Side-chain swaps in an antibody against CheA

A lone histidine sits amid the helical surface that this antibody Fv faces on chemotaxis protein CheA from Aquisphaera. All structures and effects on binding described here come from a predictive model, with no laboratory measurement behind them.

Target, possibly a single domain: MAVSDANSDMFREMFFEEARELLETLDSGLSGDGPPGDSPKRWDPVYRAAHSLKGAAAMVGLAGISQQALAMEKALGQLRTGAAAWGAEISQSLGGQRARLVELIDDEEKRFRAP

Starting antibody: VH: QVQLQQSGAELVKPGASVKLSCKASGYSLKYDFIYWVKQRPGQGLEWIGEIDSLFGITNFNEKFKSKATLTVDKSSSTAYMQLSSLTSEDSAVYYCTRDVYFEYWGQGTLVTVSA VL: DIQMTQSPASLSVSVGETVTITCRASENIRNALAWYQQKQGKSPQLLVYAASYLADGVPSRFSGSGSGTQYSLKINSLQSEDFGSYYCQHLLTDVFTFGGGTKLEIK

Backbone model:
Amino acid sequence: MAVSDANSDMFREMFFEEARELLETLDSGLSGDGPPGDSPKRWDPVYRAAHSLKGAAAMVGLAGISQQALAMEKALGQLRTGAAAWGAEISQSLGGQRARLVELIDDEEKRFRAP
Amino acid sequence: QVQLQQSGAELVKPGASVKLSCKASGYSLKYDFIYWVKQRPGQGLEWIGEIDSLFGITNFNEKFKSKATLTVDKSSSTAYMQLSSLTSEDSAVYYCTRDVYFEYWGQGTLVTVSA
Amino acid sequence: DIQMTQSPASLSVSVGETVTITCRASENIRNALAWYQQKQGKSPQLLVYAASYLADGVPSRFSGSGSGTQYSLKINSLQSEDFGSYYCQHLLTDVFTFGGGTKLEIK
């Protein structure tokens, strides 16, 4: 959903404010042995954060961020349903994806706030 | 203690529309999904669709895409489903649920479409 | 969409018996499967998630098993409160399909 220039700035400001919270959820959830709990349901909050970030970025026209969040969402979706299990390969892959997502968001925020 | 409180029973005429509500309480709904499920009398469960409680992003069972409209009011923690162009086939109990494995269910709203 | 075929459609059994309900998916759903119980006049309640994990408060006489395309719910030593309808559901893709249901009736 594209917006006009004035509305675009307002929605992008809202996006960057919400993105920090979503990134904190991703950072916390991907740390160590993953989120607390013994079952695949422990991944649901982490999945929801990636899903929300994908959708929010698309709404404000930040396609690169949205595409990276989509990749994370797919992997987290498999974890939250129990279709995949936390282990060395998936932890390394998601760690790399998180790092790239953070980089993309930081870059776009710097552009948005540049004088 | 998560609770989903749905609006009361509806008796409506064919061709009309109805708007059902689902109010969540007991925990923060930020980055939460509300799912909707249909059950006709004496029949099974059909998933209608879902809505992201923060951004209003929706996903539908194709069967219901032209029948149902999902919205959310984040400030009141209330999700809504509007059903349009009602026919006798729409007479059913409608549930809202939340969590990836539909752990929390509302009490259901009976919709009766009668001339 | 992934189709879920549930059997039997109905079952007439006595208290104390052991019951097995099955659910077949049209493709591999990798244990992304839930079981629900619905008592007459009530909302459905989650029994089993991720094919084999019991939801909180569910008695140990319930168990889920299976993999790939075939899954089962087993109820040992059936109790009077266990009569009602049972549904499976896959949660592998973006569209969450329910099985057709199994009505468990007292003999």

Numbering is sequential along each chain. Antibody residues are marked VH or VL, and all others are the target's. Initially, VH Phe33 rests against that histidine, His51, while salt bridges join VH Lys30 to Glu18 and VH Glu103 to Lys41. Each mutant is compared with the parent, the best design so far.

Swapping VL arginine 30 to methionine is predicted to weaken binding. The arginine lies against Ala83, whereas the mutant has no reliable pose. Methionine keeps the length but drops the charge, which may suit this loop edge poorly.

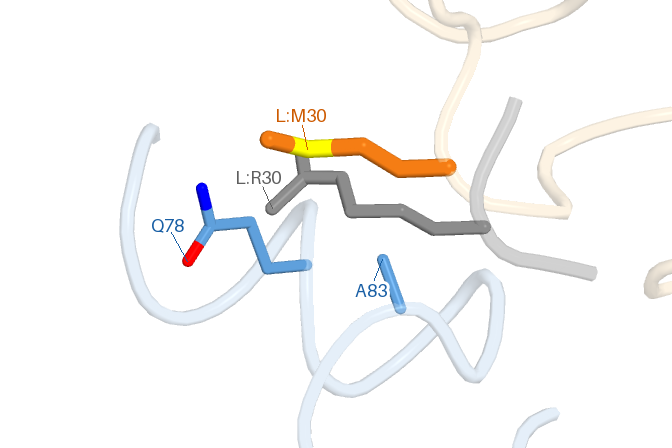
VL arginine 30 to methionine near Gln78 and Ala83, with the old side chain gray, the new one orange and target residues blue. In every panel, a dashed line is a polar contact in that particular model; the description keeps to bonds found in a majority of the models.

With VH phenylalanine 55 to isoleucine, VH glutamate 103 to glutamine and VL leucine 91 to tyrosine, the mutant ranks lower. It cannot be placed confidently. Losing the ring against Ser52, Ala56 and Met59 could matter, as could losing the charge facing Lys41.

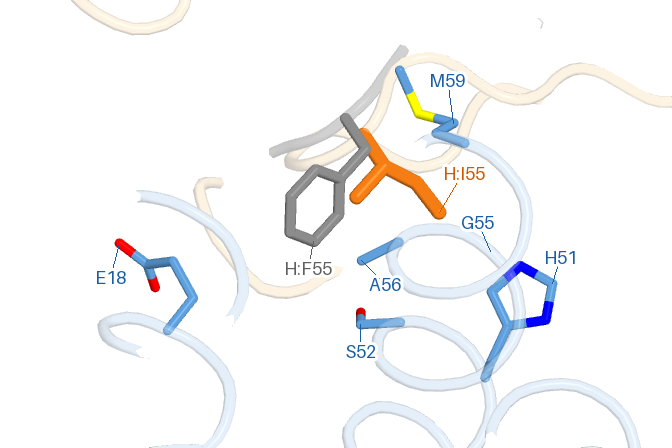
VH phenylalanine 55 to isoleucine, overlaid on the parent's pose, with His51, Ser52, Ala56 and Met59.

Combining VH isoleucine 57 to glycine, VL tyrosine 49 to glycine and VL tyrosine 53 to histidine comes out behind in the prediction. The parent's tyrosines cover Ser39, Pro40 and Lys41, and VL Tyr49 hydrogen-bonds to Ser39. Shrinking them may explain the uncertain pose.

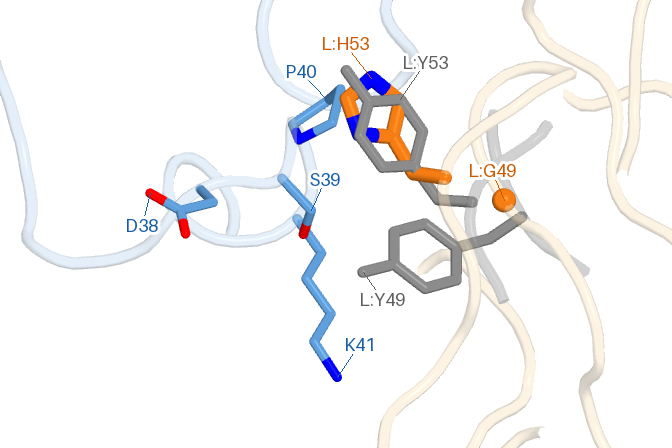
VL tyrosine 49 to glycine and tyrosine 53 to histidine beside Ser39, Pro40 and Lys41.

After VH lysine 30 to arginine and VH isoleucine 57 to phenylalanine, the modelled interface improves. VH residue 30 trades its Glu18 salt bridge for a backbone hydrogen bond with Arg48, which VH Asp32 now also touches. VH residue 57 has no steady contact before or after. Neither swap can take sole credit, and both carry forward.

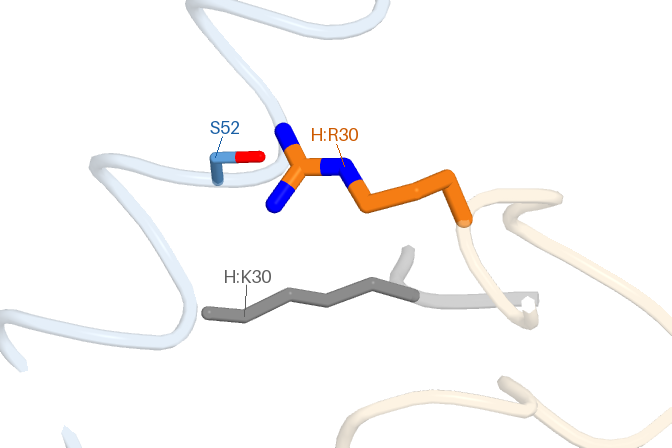
VH lysine 30 to arginine near Ser52, with the old binder overlaid on the new pose.

A mutant with VH phenylalanine 33 to tyrosine, aspartate 52 to glutamate and phenylalanine 55 to leucine ranks far lower. In the parent, the first two contact His51 and the third covers Gly55, Ala56 and Met59. No dependable pose remains, perhaps because this close fit tolerates little reshaping.

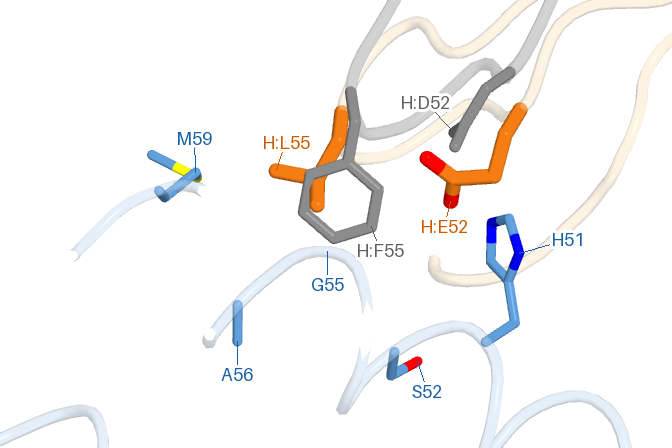
VH aspartate 52 to glutamate and phenylalanine 55 to leucine around His51, Ala56 and Met59.

Together, VH phenylalanine 57 to tyrosine, VH glutamate 103 to glycine and VL leucine 91 to methionine are predicted to weaken binding greatly. The pose becomes uncertain. Only VH Glu103 has a firm contact to lose, making the Lys41 salt bridge a plausible suspect.

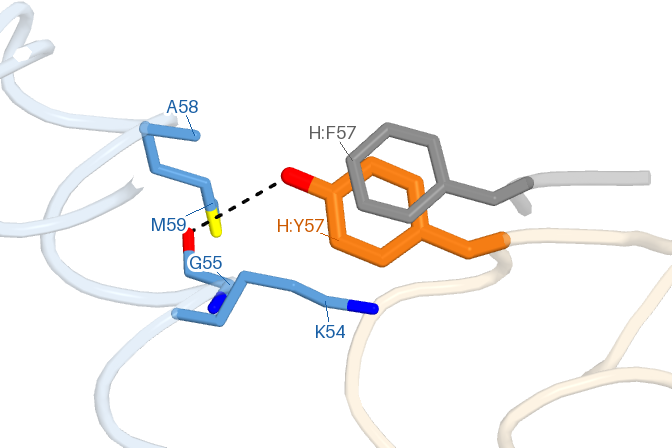
VH phenylalanine 57 to tyrosine near Lys54, Gly55, Ala58 and Met59.

Pairing VH phenylalanine 55 to tyrosine with VH valine 100 to leucine is predicted to strengthen binding. The tyrosine stays on Gly55 and Met59 and hydrogen-bonds to the Ala56 backbone. The longer leucine reaches Thr81 as well as Arg80, and VH Asp99 is no longer close to the like-charged Asp44. Any of these may help, and this becomes the parent.

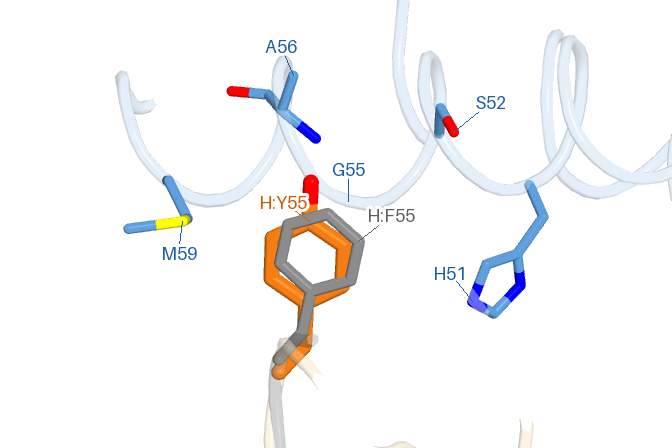
VH phenylalanine 55 to tyrosine among His51, Ser52, Gly55, Ala56 and Met59.

Changing VL leucine 92 to isoleucine comes out ahead in the prediction and is kept. Either side chain only grazes Ala83, so local contacts offer no explanation. The effect may be indirect, since VH Asp52 now packs against His51 and VH Tyr55 against Ala56.

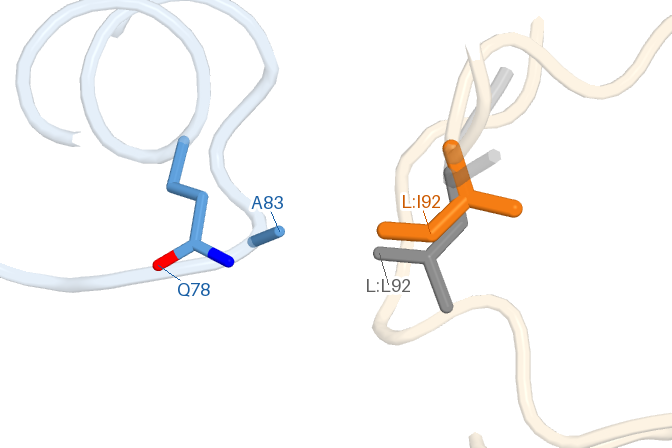
VL leucine 92 to isoleucine near Gln78 and Ala83.

With VH aspartate 52 to proline and VH phenylalanine 57 to tyrosine, the modelled interface deteriorates sharply. The tyrosine settles onto Gly55 and Ala58, previously only brushed. Proline still touches His51 but loses the aspartate's hydrogen bond and constrains the backbone, which may outweigh the added packing.

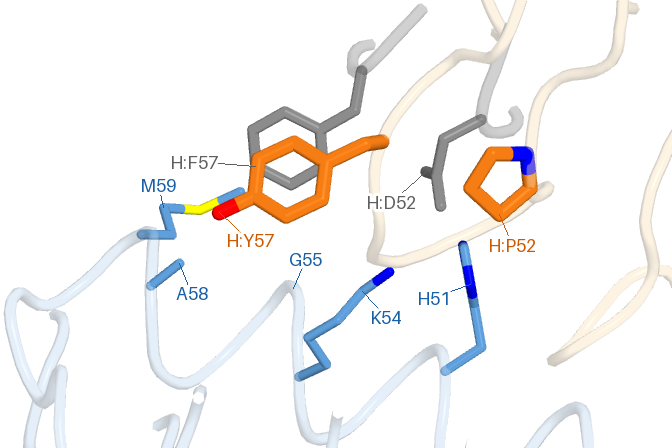
VH aspartate 52 to proline and phenylalanine 57 to tyrosine near His51, Gly55 and Ala58.

VL arginine 30 to valine plus VL leucine 91 to threonine ranks much lower. The parent's residues touch Ala83 and, faintly, Thr81, while the mutant finds no convincing pose. As with methionine, removing the arginine may be costly, though the threonine could contribute.

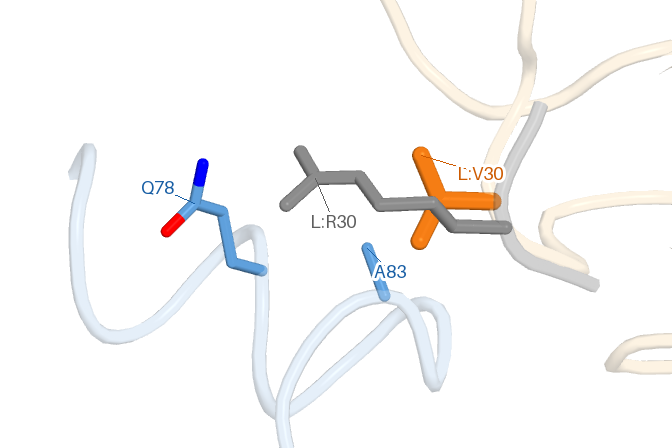
VL arginine 30 to valine beside Gln78 and Ala83.

The mutant with VH tyrosine 55 to phenylalanine, VH tyrosine 101 to glutamine and VL phenylalanine 96 to tyrosine ranks higher. The pose shifts, moving the ring at VH 55 off Gly55 and Met59 into a largely nonpolar patch of Met14, Glu18, Leu22 and Ala56. VH Gln101 gives up the tyrosine's hold on Thr81, and VL Tyr96 just reaches His51, whose hydrogen bond passes from VH Asp52 to VH Glu50. The gain may belong to the whole rearrangement, and all three swaps enter the parent.

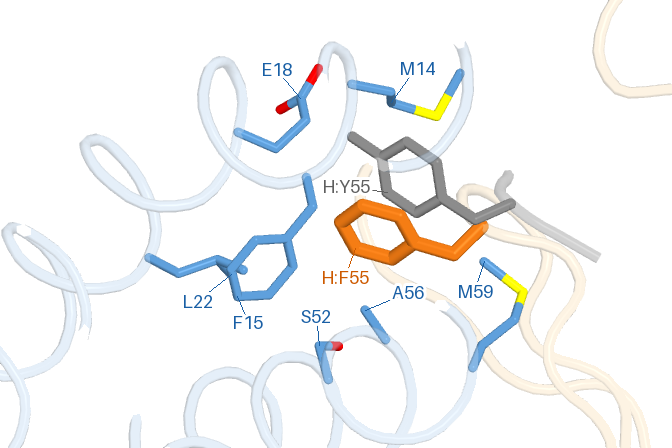
VH tyrosine 55 to phenylalanine near Met14, Glu18, Leu22 and Ala56, with the old binder overlaid on the new pose.

Taken together, VH leucine 29 to glutamine, aspartate 99 to tryptophan and glutamine 101 to tyrosine come out far behind in the prediction. The parent's VH Asp99, though near Asp44 again, forms a salt bridge with Arg48. Tryptophan makes no steady contact, probably a greater loss than the faint contacts altered by the other swaps.

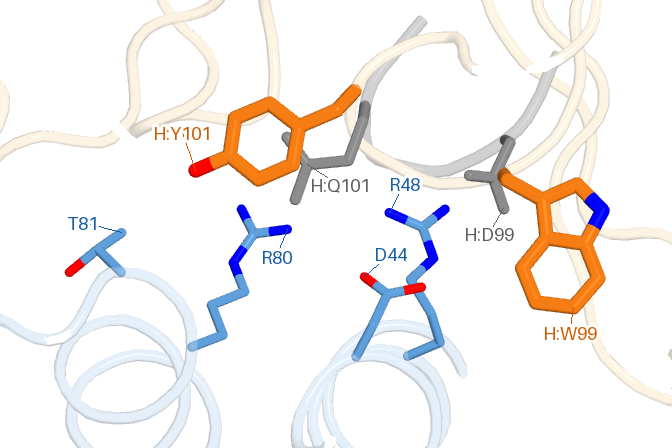
VH aspartate 99 to tryptophan and glutamine 101 to tyrosine near Asp44, Arg48, Arg80 and Thr81.

On its own, VL tyrosine 53 to arginine is predicted to weaken binding markedly. Arginine still touches Ser39 and Pro40 and adds a hydrogen bond to the Asp38 backbone, but VH Phe55 loses Met14. A flat ring probably fits against the proline better than a flexible, charged chain.

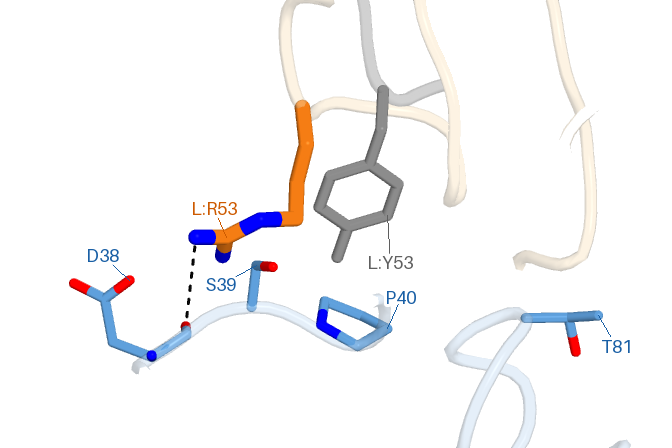
VL tyrosine 53 to arginine by Asp38, Ser39 and Pro40.

VH leucine 54 to arginine leaves the ranking about level, so the parent stays. Where leucine simply rests on Glu18, arginine also reaches Leu22 and forms salt bridges with Glu18 and Glu21. However, VH Arg30 loses Glu21 and VH Tyr31 loses its backbone bond to Arg48, so gains and losses may cancel.

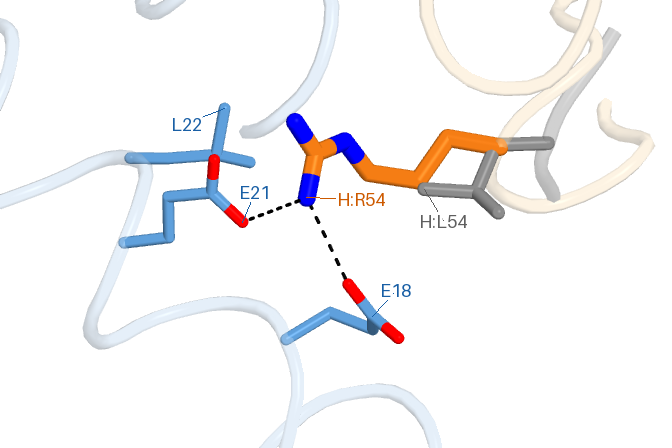
VH leucine 54 to arginine facing Glu18, Glu21 and Leu22.

The modelled interface deteriorates badly with VH glutamate 50 to glutamine and VL asparagine 31 to lysine. The His51 hydrogen bond disappears, VH Phe57 leaves Ser52 and Gly55, and VH Leu100 leaves Asp44. Since VL residue 31 only skims the target either way, the lost carboxylate is the likelier cause.

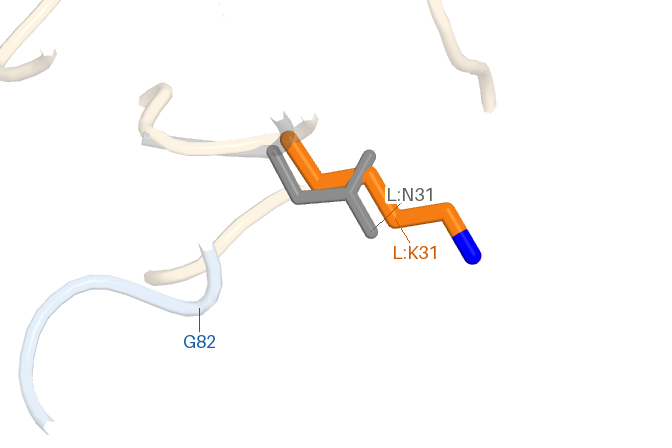
VL asparagine 31 to lysine near Gly82, with the old binder overlaid on the new pose.

Swapping VH leucine 29 to phenylalanine makes little difference to predicted binding and is not kept. Leucine hardly touches Arg48, and phenylalanine has no steady partner. Elsewhere, losing the VH Tyr31 backbone bond to Arg48 may be offset by VH Asp99 parting from Asp44.

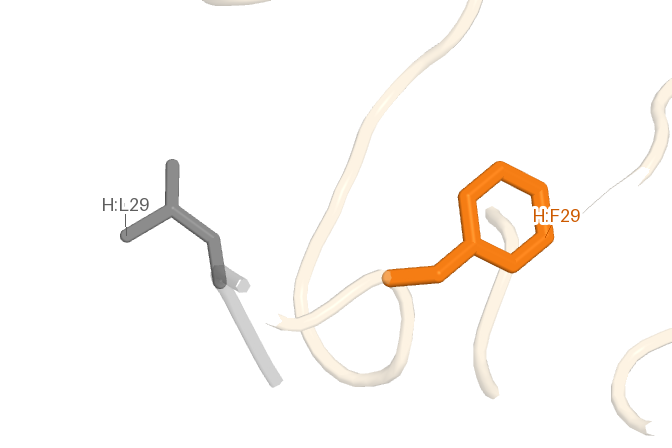
VH leucine 29 to phenylalanine, with the old binder overlaid on the new pose and no target residue near enough to draw.

VL tyrosine 49 to tryptophan with VL tyrosine 96 to leucine ranks far lower. No trustworthy pose emerges. Tryptophan is bulkier and lacks the hydroxyl suited to Ser39, while leucine removes a ring near His51, so either could be responsible.

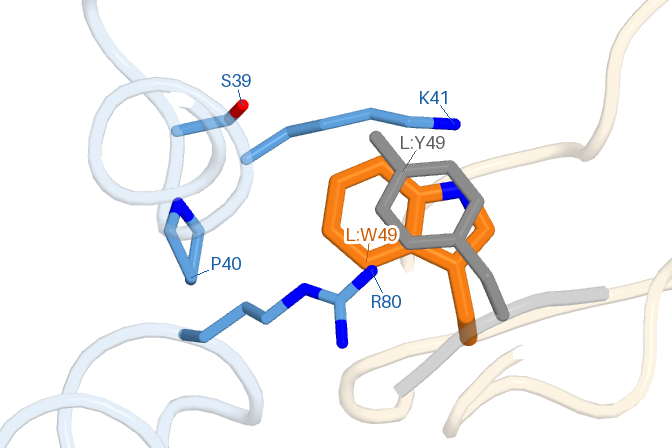
VL tyrosine 49 to tryptophan among Ser39, Pro40, Lys41 and Arg80.

VH aspartate 99 to glutamine, VH glutamine 101 to glutamate and VL tyrosine 53 to asparagine come out behind in the prediction. The glutamate pairs with Arg80 but sits near the like-charged Asp44. Meanwhile, the Arg48 salt bridge vanishes, asparagine scarcely reaches Pro40, and VH Leu100 slips off Asp44 and Arg48, apparently outweighing the new pair.

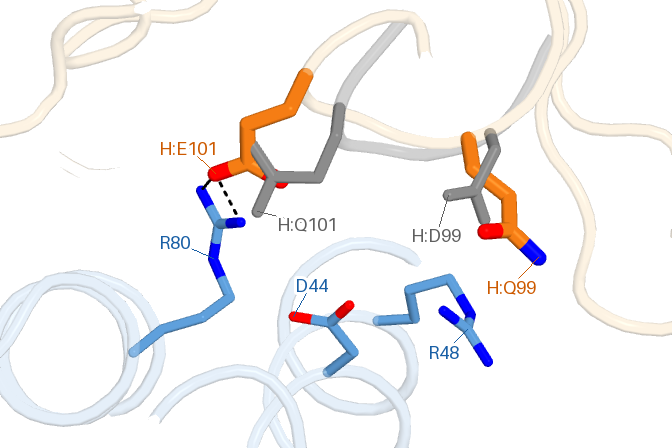
VH aspartate 99 to glutamine and glutamine 101 to glutamate near Asp44, Arg48 and Arg80.

The best design is therefore the current parent, which has a confidently modelled interface and ranks far above the start. It carries VH Arg30, Phe57, Leu100 and Gln101 and VL Ile92 and Tyr96, with VH 55 back to phenylalanine.

Final antibody: VH: QVQLQQSGAELVKPGASVKLSCKASGYSLRYDFIYWVKQRPGQGLEWIGEIDSLFGFTNFNEKFKSKATLTVDKSSSTAYMQLSSLTSEDSAVYYCTRDLQFEYWGQGTLVTVSA VL: DIQMTQSPASLSVSVGETVTITCRASENIRNALAWYQQKQGKSPQLLVYAASYLADGVPSRFSGSGSGTQYSLKINSLQSEDFGSYYCQHLITDVYTFGGGTKLEIK

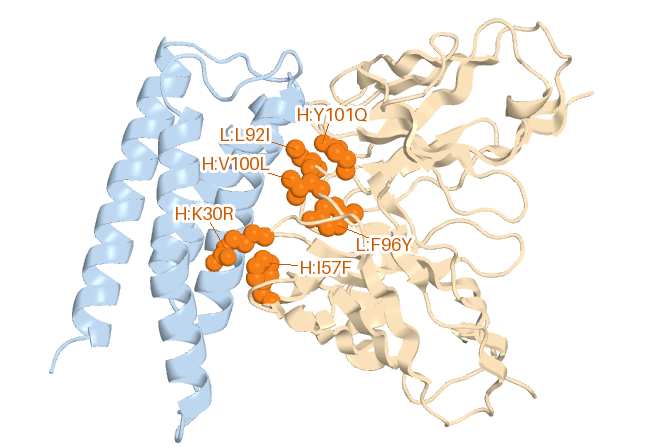
The final complex, with the target pale blue, the antibody pale orange and side chains that differ from the start as orange spheres.

For this target, the predictions favor surrounding His51 with the rings of VH Phe33 and Phe57 and a hydrogen-bonding carboxylate, here VH Glu50. They favor nonpolar bulk nearby: VH Phe55 against Met14 and Leu22, VH Phe57 extending to Met59, and VH Leu100 between Tyr47 and Arg80. Charged sites take complementary partners, with VH Arg30 and the hydrogen-bonding VH Tyr31 at Glu18 and Glu21, VH Asp99 at Arg48, VH Glu103 at Lys41, and VL Asp94 at Lys54. The stretch from Ser39 to Lys41 suits tyrosines at VL 49 and 53.

The clearest swaps to avoid, each tested alone, are VL Arg30 to methionine and VL Tyr53 to arginine. Removing the carboxylates at VH 50, 99 or 103 also looks unfavorable, though that evidence comes from combined swaps. The predictions give little reason to add a salt bridge or hydrogen bond when it displaces existing contacts.